The target was the fatty acid-binding protein from Gamasina.

Target sequence: MSQFIGSWKLTESEKFDDLLSEMGVGFVLRKFAQTATPTVNISQDGDKWKLETVTSLKTSVIEFKMGEEFVEKRLDGNDVRSIMTLEGDKMIQKQFPNEAKKLKEVLITRWVDGSTLHVLAECNKVSSTRKYAKQ

Starting antibody Fv, numbered sequentially along each chain: VH: EVQLQQSGAELVRAGSSVKMSCKASGYDFTLSEANWVKQRPGQGLEWIGYILPYLDLVKYNEKFKGKTTLTVDKSSSTAYMQLRSLTSEDSAVYFCARDDPNRKYYGFVYWGQGTTLTVSS VL: DIQMTQTTSSLSASLGDRVTISCRASQDISKELNWYQQKPDGTVKLLIYYANKLNSGVPSRFSGSGSGTDYSLTISNLEQEDIATYFCQQFHGLSFTFGGGTKLEIK

Folding the sequences together gives this model.
Amino acid sequence: MSQFIGSWKLTESEKFDDLLSEMGVGFVLRKFAQTATPTVNISQDGDKWKLETVTSLKTSVIEFKMGEEFVEKRLDGNDVRSIMTLEGDKMIQKQFPNEAKKLKEVLITRWVDGSTLHVLAECNKVSSTRKYAKQ
Amino acid sequence: EVQLQQSGAELVRAGSSVKMSCKASGYDFTLSEANWVKQRPGQGLEWIGYILPYLDLVKYNEKFKGKTTLTVDKSSSTAYMQLRSLTSEDSAVYFCARDDPNRKYYGFVYWGQGTTLTVSS
Amino acid sequence: DIQMTQTTSSLSASLGDRVTISCRASQDISKELNWYQQKPDGTVKLLIYYANKLNSGVPSRFSGSGSGTDYSLTISNLEQEDIATYFCQQFHGLSFTFGGGTKLEIK
């Protein structure tokens, strides 16, 4: 059973506003994001993974297989090509850029340390760290 | 390049309603709020409110509650403002405006050209 | 809603003058204040953001200052093209209210 499997609740957030701004998220939505405490549910059925992010306002779901490119529907309604890989005890997600839509590359690195899920997100020269507690 | 294109001038009778549009291009329409601003002839700028398409969330200046309805069509990246129960006080130029989300600090960097509304008795 | 007050509605000055336009907020807005210029043709442009930061392409003779509830826009060498109406706006709350404006005229 992977260390990532479970339900994870946001407890800490650093520089998330700066990251969202770099990704093109507007001022009002960023203000709501600052107060949000999402729950991330990670599950696996065979080689198929599911990552669900639940907030009081919206729920997003991605389904994927490690190492296989998939299409991810972003919150802005754009389809983004993505790939998820496991490298050691880290789960690495790459969202590919789309120059035609001015979408920048985003790299997301997840790892588990005890009962804490760490999430490092990077866009251009901006990075954000978030921590989630296992429920 | 970000552009906000507003619908053309309107001449309408008092007591009726009008709906004007602001079509956006060059940015992520759903993740940024669209603002509306009123200016009567010879007077200042008044913030009417905004709509944030991602949350279907509308915030109105208290002065304009009951007068205005803000909506969006996400598929065409168009924001709409409807004004009801028109009077001569509603005769004005109406702007749409928004910030540049890549900036840390907020400010209406982008403005539409304005829509002139004239209300006749 | 946070109320923004520009007590001077109209101001006359000579070319080359140093002009200061004031704006007061109904509460502390932590420098979350912008200044806009509206030319006689109706065109509106952002001049100053976050109280004292100059927007791209704005001449250096424009500057902003203030904190708390009291803010100012200064033009340090008034030129003919500065004939305009100047508005402050707060973005501290999620209601983005404007001051009443100050119309600047050249004698």
């Amino acid at each position: 059973m992977s260390q990532f499997i479970g339900s994870w609740k946001l407890t800490e957030s650093e520089k998330f506003d700066d990251l969202l701004s770099e990704m093109g998220v507007g001022f009002v939505l960023r203000k709501f994001a600052q107060t949000a405490t999402p729950t991330v549910n990670i599950s696996q059925d065979g080689d198929k993974w599911k990552l669900e992010t639940v907030t009081s306002l919206k729920t997003s779901v991605i389904e994927f297989k490690m190492g296989e490119e998939f299409v991810e529907k972003r919150l802005d309604g754009n389809d983004v090509r993505s790939i998820m890989t496991l490298e050691g005890d880290k789960m690495i997600q790459k969202q590919f850029p789309n120059e035609a839509k001015k979408l920048k590359e985003v790299l997301i690195t997840r790892w588990v340390d005890g009962s804490t899920l760490h999430v490092l997100a990077e866009c251009n020269k901006v990075s954000s760290t978030r921590k989630y507690a296992k429920q | 390049e970000v552009q906000l294109q507003q619908s053309g001038a309107e001449l309408v009778r008092a007591g009726s309603s009008v709906k004007m549009s602001c079509k956006a291009s060059g940015y992520d329409f759903t993740l940024s709020e669209a603002n509306w601003v009123k200016q009567r002839p010879g007077q200042g700028l008044e913030w009417i409110g905004y709509i944030l398409p991602y949350l279907d969330l509308v915030k109105y200046n208290e002065k304009f509650k009951g007068k205005t309805t803000l909506t969006v069509d996400k598929s065409s990246s168009t924001a709409y403002m409807q004004l009801r129960s028109l009077t001569s006080e509603d005769s004005a130029v109406y702007f749409c405006a928004r910030d540049d989300p890549n900036r840390k600090y907020y400010g209406f960097v982008y403005w539409g050209q304005g829509t002139t509304l004239t209300v006749s008795s | 809603d946070i109320q923004m007050t520009q007590t001077t509605s109209s101001l006359s000055a000579s070319l080359g003058d140093r002009v200061t336009i004031s704006c007061r907020a109904s509460q502390d807005i932590s420098k979350e204040l912008n200044w806009y210029q509206q030319k006689p043709d109706g065109t509106v442009k952002l001049l100053i953001y976050y109280a004292n930061k100059l927007n791209s392409g704005v001449p250096s003779r424009f500057s902003g200052s203030g904190s708390g509830t009291d803010y100012s826009l200064t033009i340090s060498n008034l030129e003919q093209e500065d004939i305009a109406t100047y508005f402050c706006q707060q973005f501290h709350g999620l209601s983005f209210t404007f001051g009443g404006g100050t119309k600047l005229e050249i004698k």

All structures and expected effects on binding described here were computed, and none was measured.

The first design carried light-chain L94M, which was expected to make little difference to binding. Leucine had rested against target F27, V28 and K31, and methionine reached the same residues. The two side chains are hydrophobic and similar in size, so either could presumably cover this patch. The starting antibody remained the baseline.

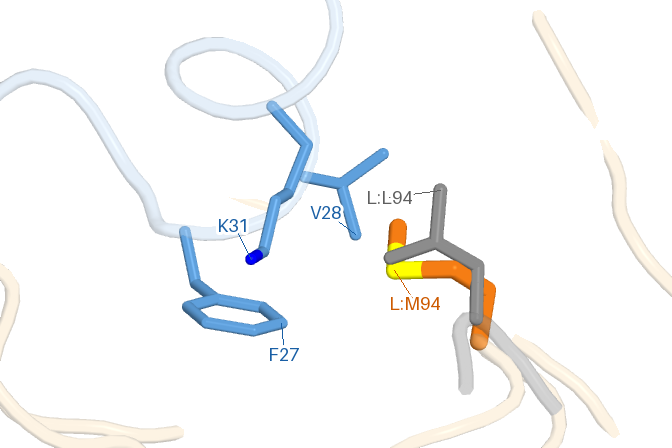
Light-chain L94M is shown with the old side chain in gray, the new one in orange, and target F27, V28 and K31 in blue. In every panel, a dashed line is a polar contact in that particular model; some don't hold up in repeat predictions, and the text doesn't count them.

The second design combined heavy-chain D28N and D99E, and the pair was expected to help. Heavy-chain D28 had held a negative charge close to target D76, whereas neutral asparagine formed a hydrogen bond with it. Heavy-chain D99 had only grazed target F27. Glutamate, one carbon longer, lay against target G26 and F27 and hydrogen-bonded to the F27 backbone. Less repulsion and better reach were both plausible reasons, though their shares could not be separated. Both edits entered the baseline.

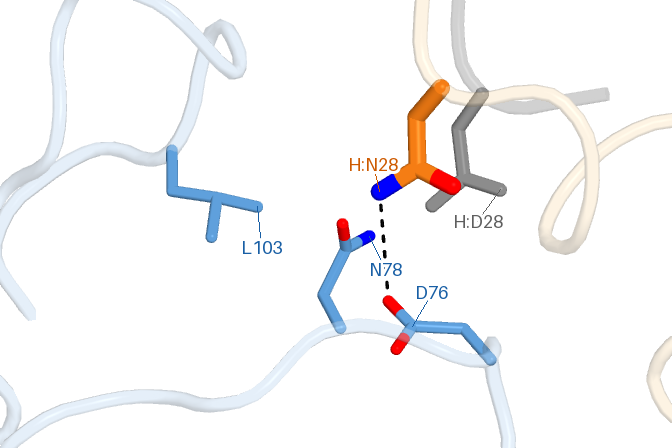
Heavy-chain D28N is shown beside target D76, N78 and L103.

Heavy-chain Y54V, the only edit in the third design, was expected to help binding. In CDR-H2, tyrosine had contacted target L29, L75 and D76. Valine kept L29 and D76 and met G77 in place of L75, while nearby heavy-chain L52 gained contact with target F32. A smaller side chain may have let the loop settle more comfortably against the target. The edit was carried forward.

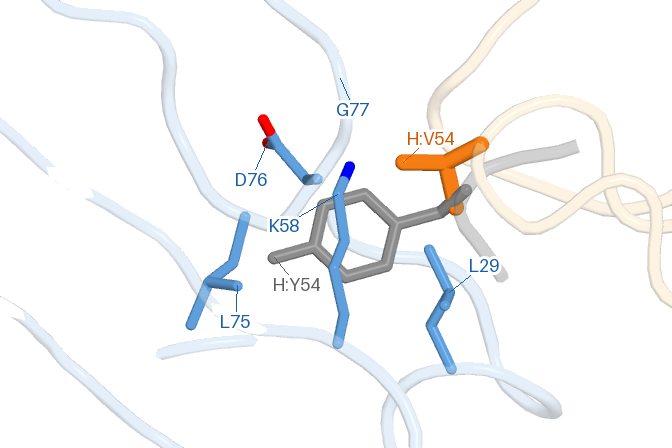
Heavy-chain Y54V appears among target L29, K58, L75, D76 and G77.

The fourth design joined heavy-chain N28R with light-chain F91Y and L94I, a combination expected to hurt. In the current baseline, heavy-chain N28 hydrogen-bonded to target N78 and the backbone of target K101; arginine kept only the latter bond. Light-chain Y91 still met target F27, but I94 lost leucine's steady contacts with target F27, V28 and K31. Isoleucine branches closer to the backbone and may have fitted that patch poorly, although no edit was tested alone. None was kept.

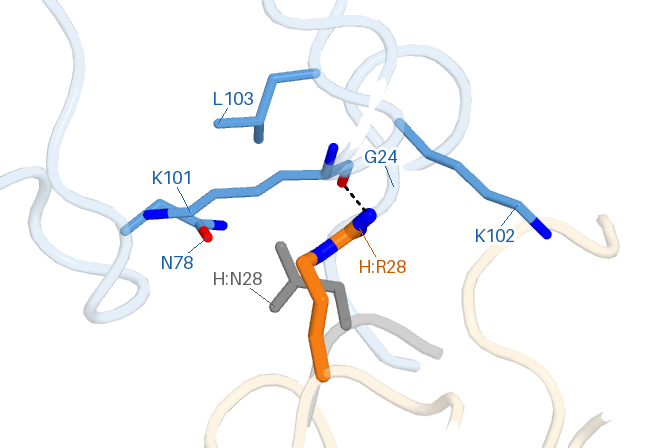
Heavy-chain N28R is shown with target G24, N78, K101, K102 and L103.

In the fifth design, heavy-chain L55D, E99M and Y106L came with light-chain F91L, and together they were expected to hurt badly. Three of the edits surrounded target F27. Heavy-chain M99 still touched it but lost glutamate's hydrogen bond to its backbone, heavy-chain L106 lost steady contact, and light-chain L91 stayed against it. Heavy-chain position 55 was only marginally engaged before and after. Removing two aromatic rings and a hydrogen bond around one target residue probably contributed, and new salt bridges elsewhere did not make up the loss. The baseline was unchanged.

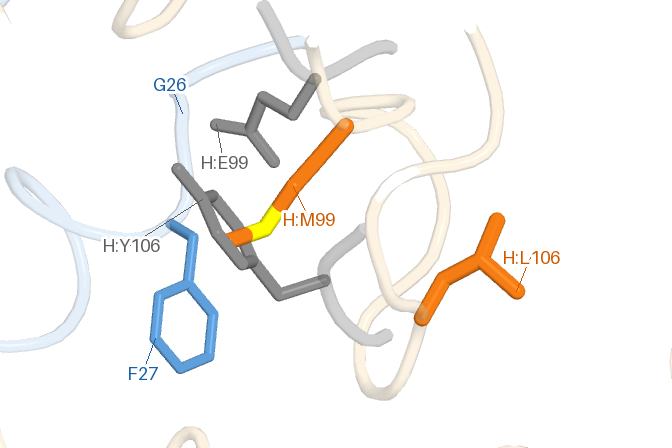
Heavy-chain E99M and Y106L are drawn with target G26 and F27.

The sixth design tested heavy-chain S32F alone, and it was expected to hurt. Serine in CDR-H1 had just brushed target G26. Phenylalanine made fuller contact there, but neighboring heavy-chain L31 lost its contact with target G24. The ring may have been hard to accommodate in the loop as it then stood, so added contact need not mean a better fit. The baseline kept serine.

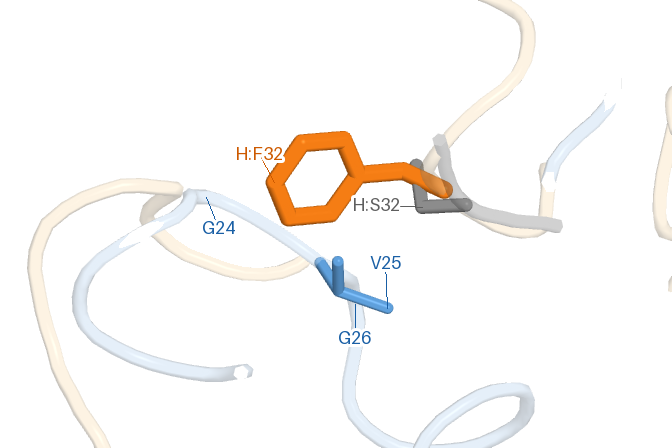
Heavy-chain S32F appears next to target G24, V25 and G26.

Heavy-chain N28G, L55A and K104L made up the seventh design, which was expected to hurt binding. Glycine gave up asparagine's hydrogen bonds to target N78 and K101, and alanine lost leucine's faint contacts with target L29, L57 and K58. In CDR-H3, L104 kept a backbone hydrogen bond to target R30, but lysine's salt bridge with target D18 gave way to a hydrocarbon lying against acidic D17 and D18. The lost polar pairings were a likely cost. All three edits were dropped.

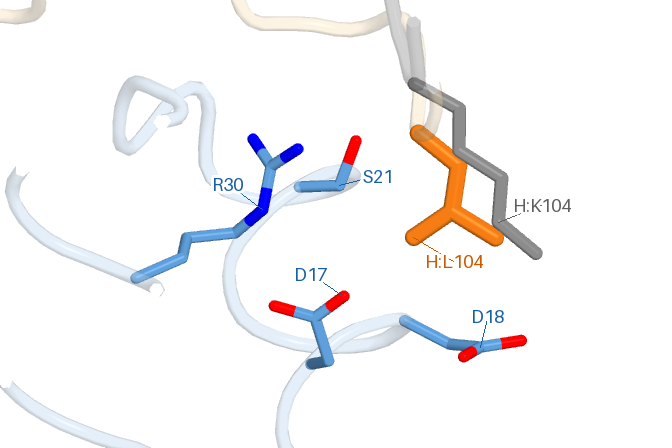
Heavy-chain K104L is shown near target D17, D18, S21 and R30.

The eighth design brought together heavy-chain L31G and A34I and light-chain N55Q; this set was expected to help. Heavy-chain L31 had leaned on target G24, V25 and D76. Glycine gave up that packing, kept the backbone-to-backbone hydrogen bond with target G26 and added another with D76. Having no side chain may have allowed the backbone a closer approach. The other two positions had no steady target contact before or after, though indirect effects remained possible. This design became the baseline.

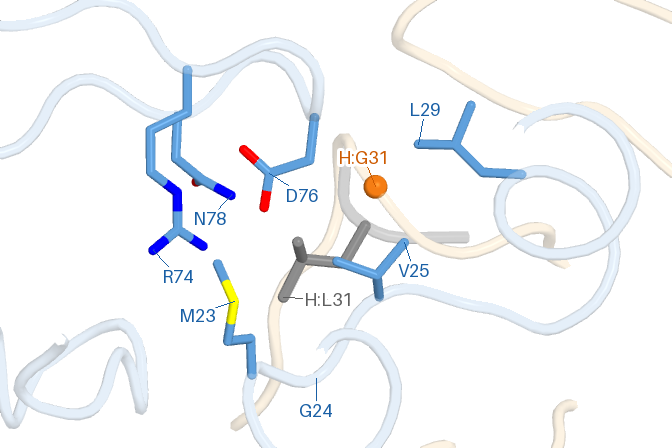
Heavy-chain L31G is drawn with target residues including G24, V25, L29 and D76.

With heavy-chain T30L, S32F, E33D and V109A, the ninth design was expected to help binding. Heavy-chain L30 stayed against target G77 but lost threonine's hydrogen bonds to target D76 and N78. Heavy-chain D33 still touched target V28 but no longer bonded to its backbone, heavy-chain F32 lay against target G26, and position 109 remained out of steady contact. These contacts did not readily explain the gain. S32F had been unfavorable alone, so either the new glycine beside it made room or the other edits outweighed its cost. All four edits were carried forward.

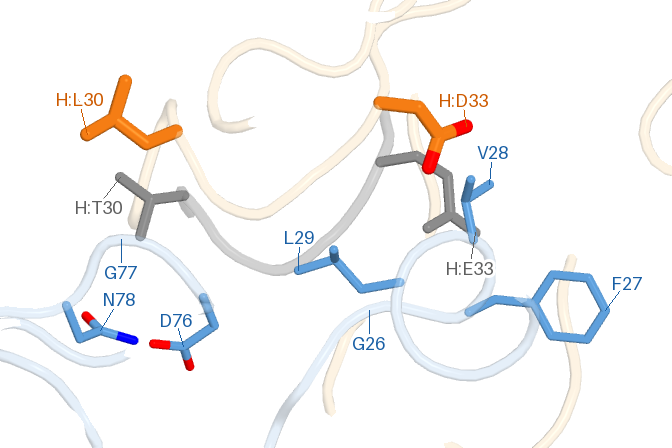
Heavy-chain T30L and E33D appear with target G26 to L29 and D76 to N78.

The tenth design paired heavy-chain G31A with Y106R, and these edits were expected to hurt greatly. Glycine made only slight contacts in this baseline, whereas alanine touched target V25 and formed a backbone hydrogen bond with target G26. Arginine, like tyrosine, lay against target F27. The contacts gave no clear cause. A charged group may have suited the phenyl ring poorly, or the added methyl may have disturbed CDR-H1, where heavy-chain N28 changed hydrogen-bond partners. Neither edit was kept.

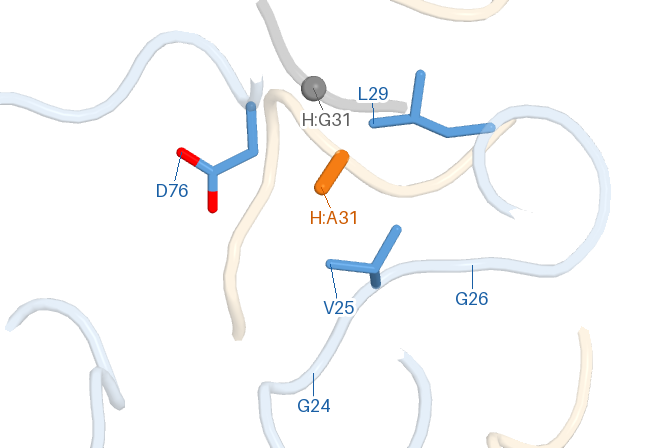
Heavy-chain G31A is shown among target G24, V25, G26, L29 and D76.

Heavy-chain L30G, in the eleventh design, was expected neither to help nor to hurt. Leucine's contact with target G77 disappeared and glycine only skimmed target D76, while heavy-chain N28 gained a hydrogen bond to target N78. Either the leucine contributed little or the new bond offset its loss. The baseline retained leucine.

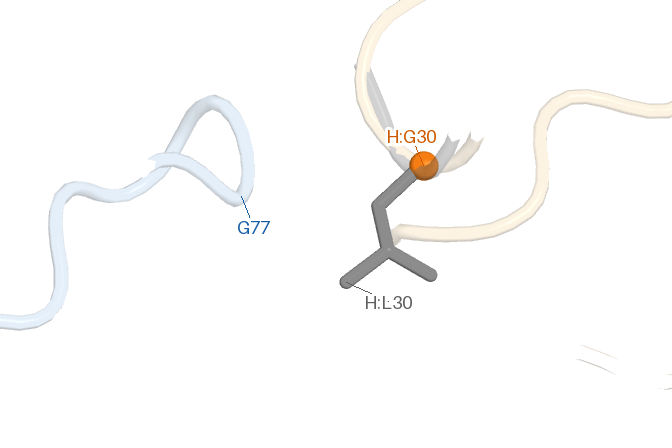
Heavy-chain L30G is drawn beside target G77.

The twelfth design carried heavy-chain G31T and Y50S, which together were expected to hurt severely. Threonine met target G77, away from glycine's light contacts with target G26, L29 and D76. Serine hardly reached target V28, which tyrosine had covered. The antibody shifted on the target, and heavy-chain N28 and L30 lost their contacts along target D76 to N78. A branched residue in a tight spot, the loss of a ring, or both could have caused the shift. The baseline stood.

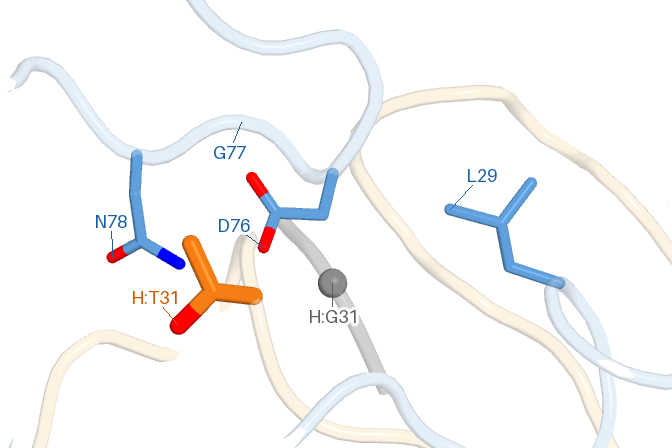
Heavy-chain G31T appears with target L29, D76, G77 and N78.

In the thirteenth design, light-chain F91W was expected to leave binding about the same. Tryptophan contacted target F27 as phenylalanine had, although the salt bridge between light-chain E32 and target K31 was lost. The site seemed to tolerate a larger aromatic ring with no net benefit, and phenylalanine stayed.

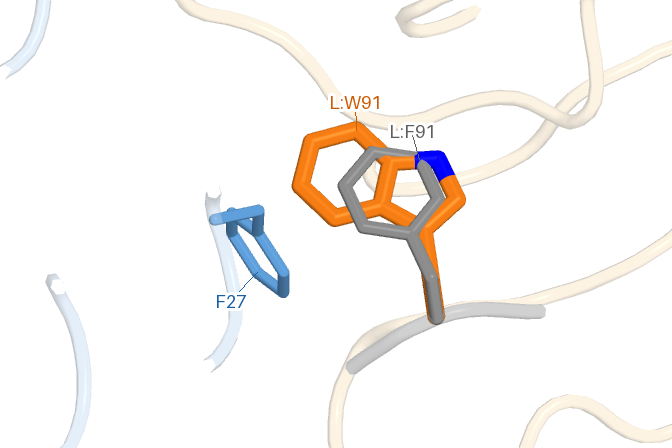
Light-chain F91W is shown with target F27.

The fourteenth design introduced heavy-chain Y50H, with little effect on binding expected. Histidine preserved tyrosine's contact with target V28, while light-chain L94 slipped off target F27. A smaller ring apparently still covered the valine, which serine had scarcely reached. The edit was not adopted.

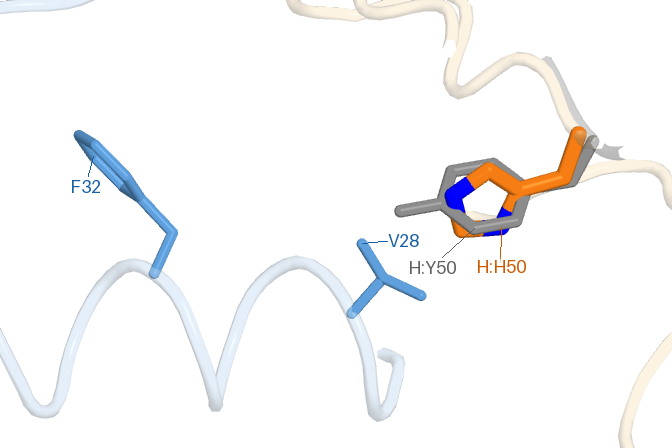
Heavy-chain Y50H is drawn near target V28 and F32.

Heavy-chain N28F, D33N and Y106W formed the fifteenth design and were expected to hurt substantially. Phenylalanine lay on target G77 and N78 but could not replace asparagine's hydrogen bond to the target D76 backbone. Heavy-chain N33 and W106 kept the contacts with target V28 and F27, respectively. Elsewhere, heavy-chain L30 lost target G77, heavy-chain V54 lost its bond to target K58, and light-chain L94 lost target F27. The bulkier rings may have displaced other parts of the interface. The edits were discarded.

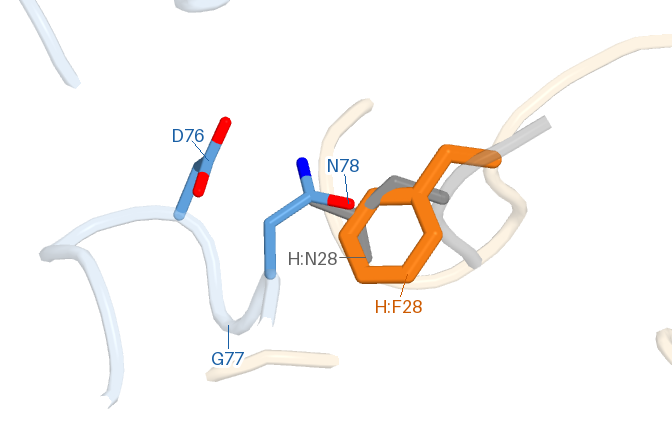
Heavy-chain N28F appears beside target D76, G77 and N78.

The sixteenth design made the edit heavy-chain V54T, which was expected to be roughly neutral. Threonine, close to valine in shape, kept the contact with target D76 and the backbone hydrogen bond to target K58. It also added hydrogen bonds to target K58 and the L75 backbone. A hydroxyl must give up bonds to water to make such contacts, which may explain the lack of gain. Valine remained in the baseline.

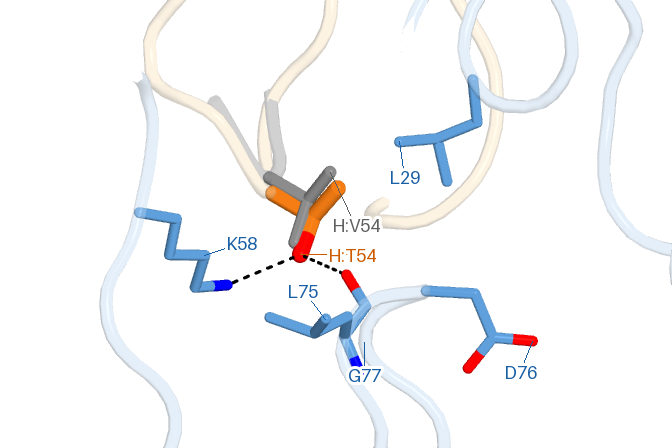
Heavy-chain V54T is shown among target L29, K58, L75, D76 and G77.

The seventeenth design combined heavy-chain L30S, G31W and E99K with light-chain F96Y, and it was expected to hurt badly. The antibody could not be placed reliably on the target, so its new contacts were unknown. In the baseline, heavy-chain L30 had met target G77, light-chain F96 had grazed target V28, and heavy-chain E99 had bonded to the target F27 backbone. Lysine cannot accept a hydrogen bond as glutamate does, and tryptophan needs far more room than glycine, making those two edits plausible causes. The baseline was retained.

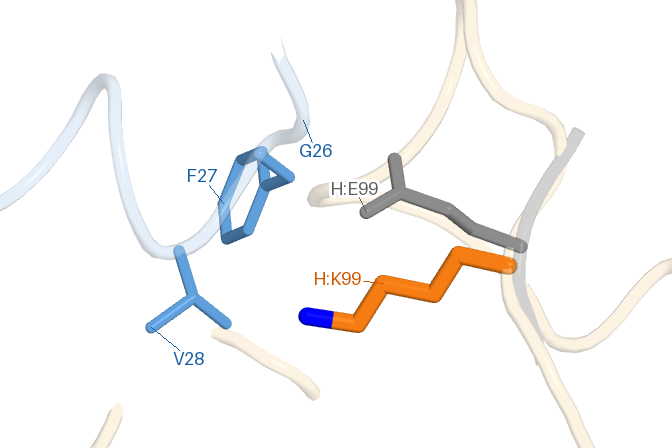
Heavy-chain E99K, laid onto the baseline's pose, is drawn with target G26, F27 and V28.

The ninth design was the best overall, with a confidently modelled interface and far better predicted binding than the start. It carried heavy-chain D28N, T30L, L31G, S32F, E33D, A34I, Y54V, D99E and V109A, along with light-chain N55Q.

Final sequence: VH: EVQLQQSGAELVRAGSSVKMSCKASGYNFLGFDINWVKQRPGQGLEWIGYILPVLDLVKYNEKFKGKTTLTVDKSSSTAYMQLRSLTSEDSAVYFCAREDPNRKYYGFAYWGQGTTLTVSS VL: DIQMTQTTSSLSASLGDRVTISCRASQDISKELNWYQQKPDGTVKLLIYYANKLQSGVPSRFSGSGSGTDYSLTISNLEQEDIATYFCQQFHGLSFTFGGGTKLEIK

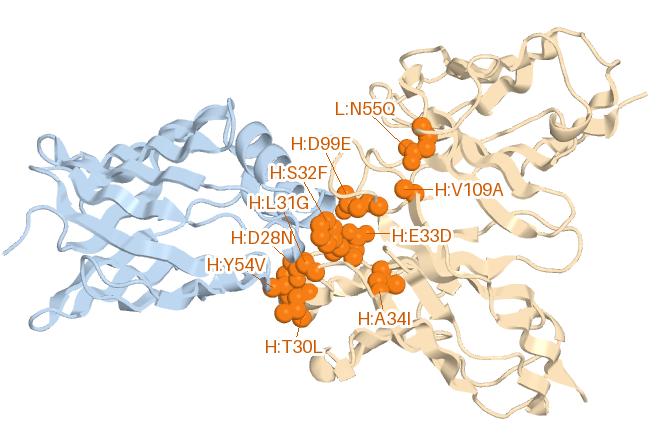
The whole final complex shows the target in pale blue, the antibody in pale orange, and the side chains that differ from the start as orange spheres.

The predictions favored a binder that surrounded the hydrophobic target residues F27, V28 and L29. Heavy-chain Y106 and light-chain F91 and L94 covered target F27, with tryptophan tolerated at light-chain 91 and methionine at 94. A ring at heavy-chain 50, either tyrosine or histidine, covered target V28, while heavy-chain L52, L55 and L57 met target L29 and F32. Polar contacts framed this patch: heavy-chain E99 reached the target F27 backbone, and heavy-chain K104 and light-chain E32 paired with target D18 and K31, respectively.

Near target D76 to N78, the predictions favored compact heavy-chain residues: neutral asparagine at 28, glycine at 31, and valine or threonine at 54. Heavy-chain position 30 accepted either leucine or glycine. The predictions argued against tyrosine at heavy-chain 54, and against adding phenylalanine at 32 while 31 was leucine. Less certainly, because these edits came in groups, they also disfavored charge or bulk at heavy-chain 28, any of the side chains tried at 31, and the loss of heavy-chain E99, K104 or Y106.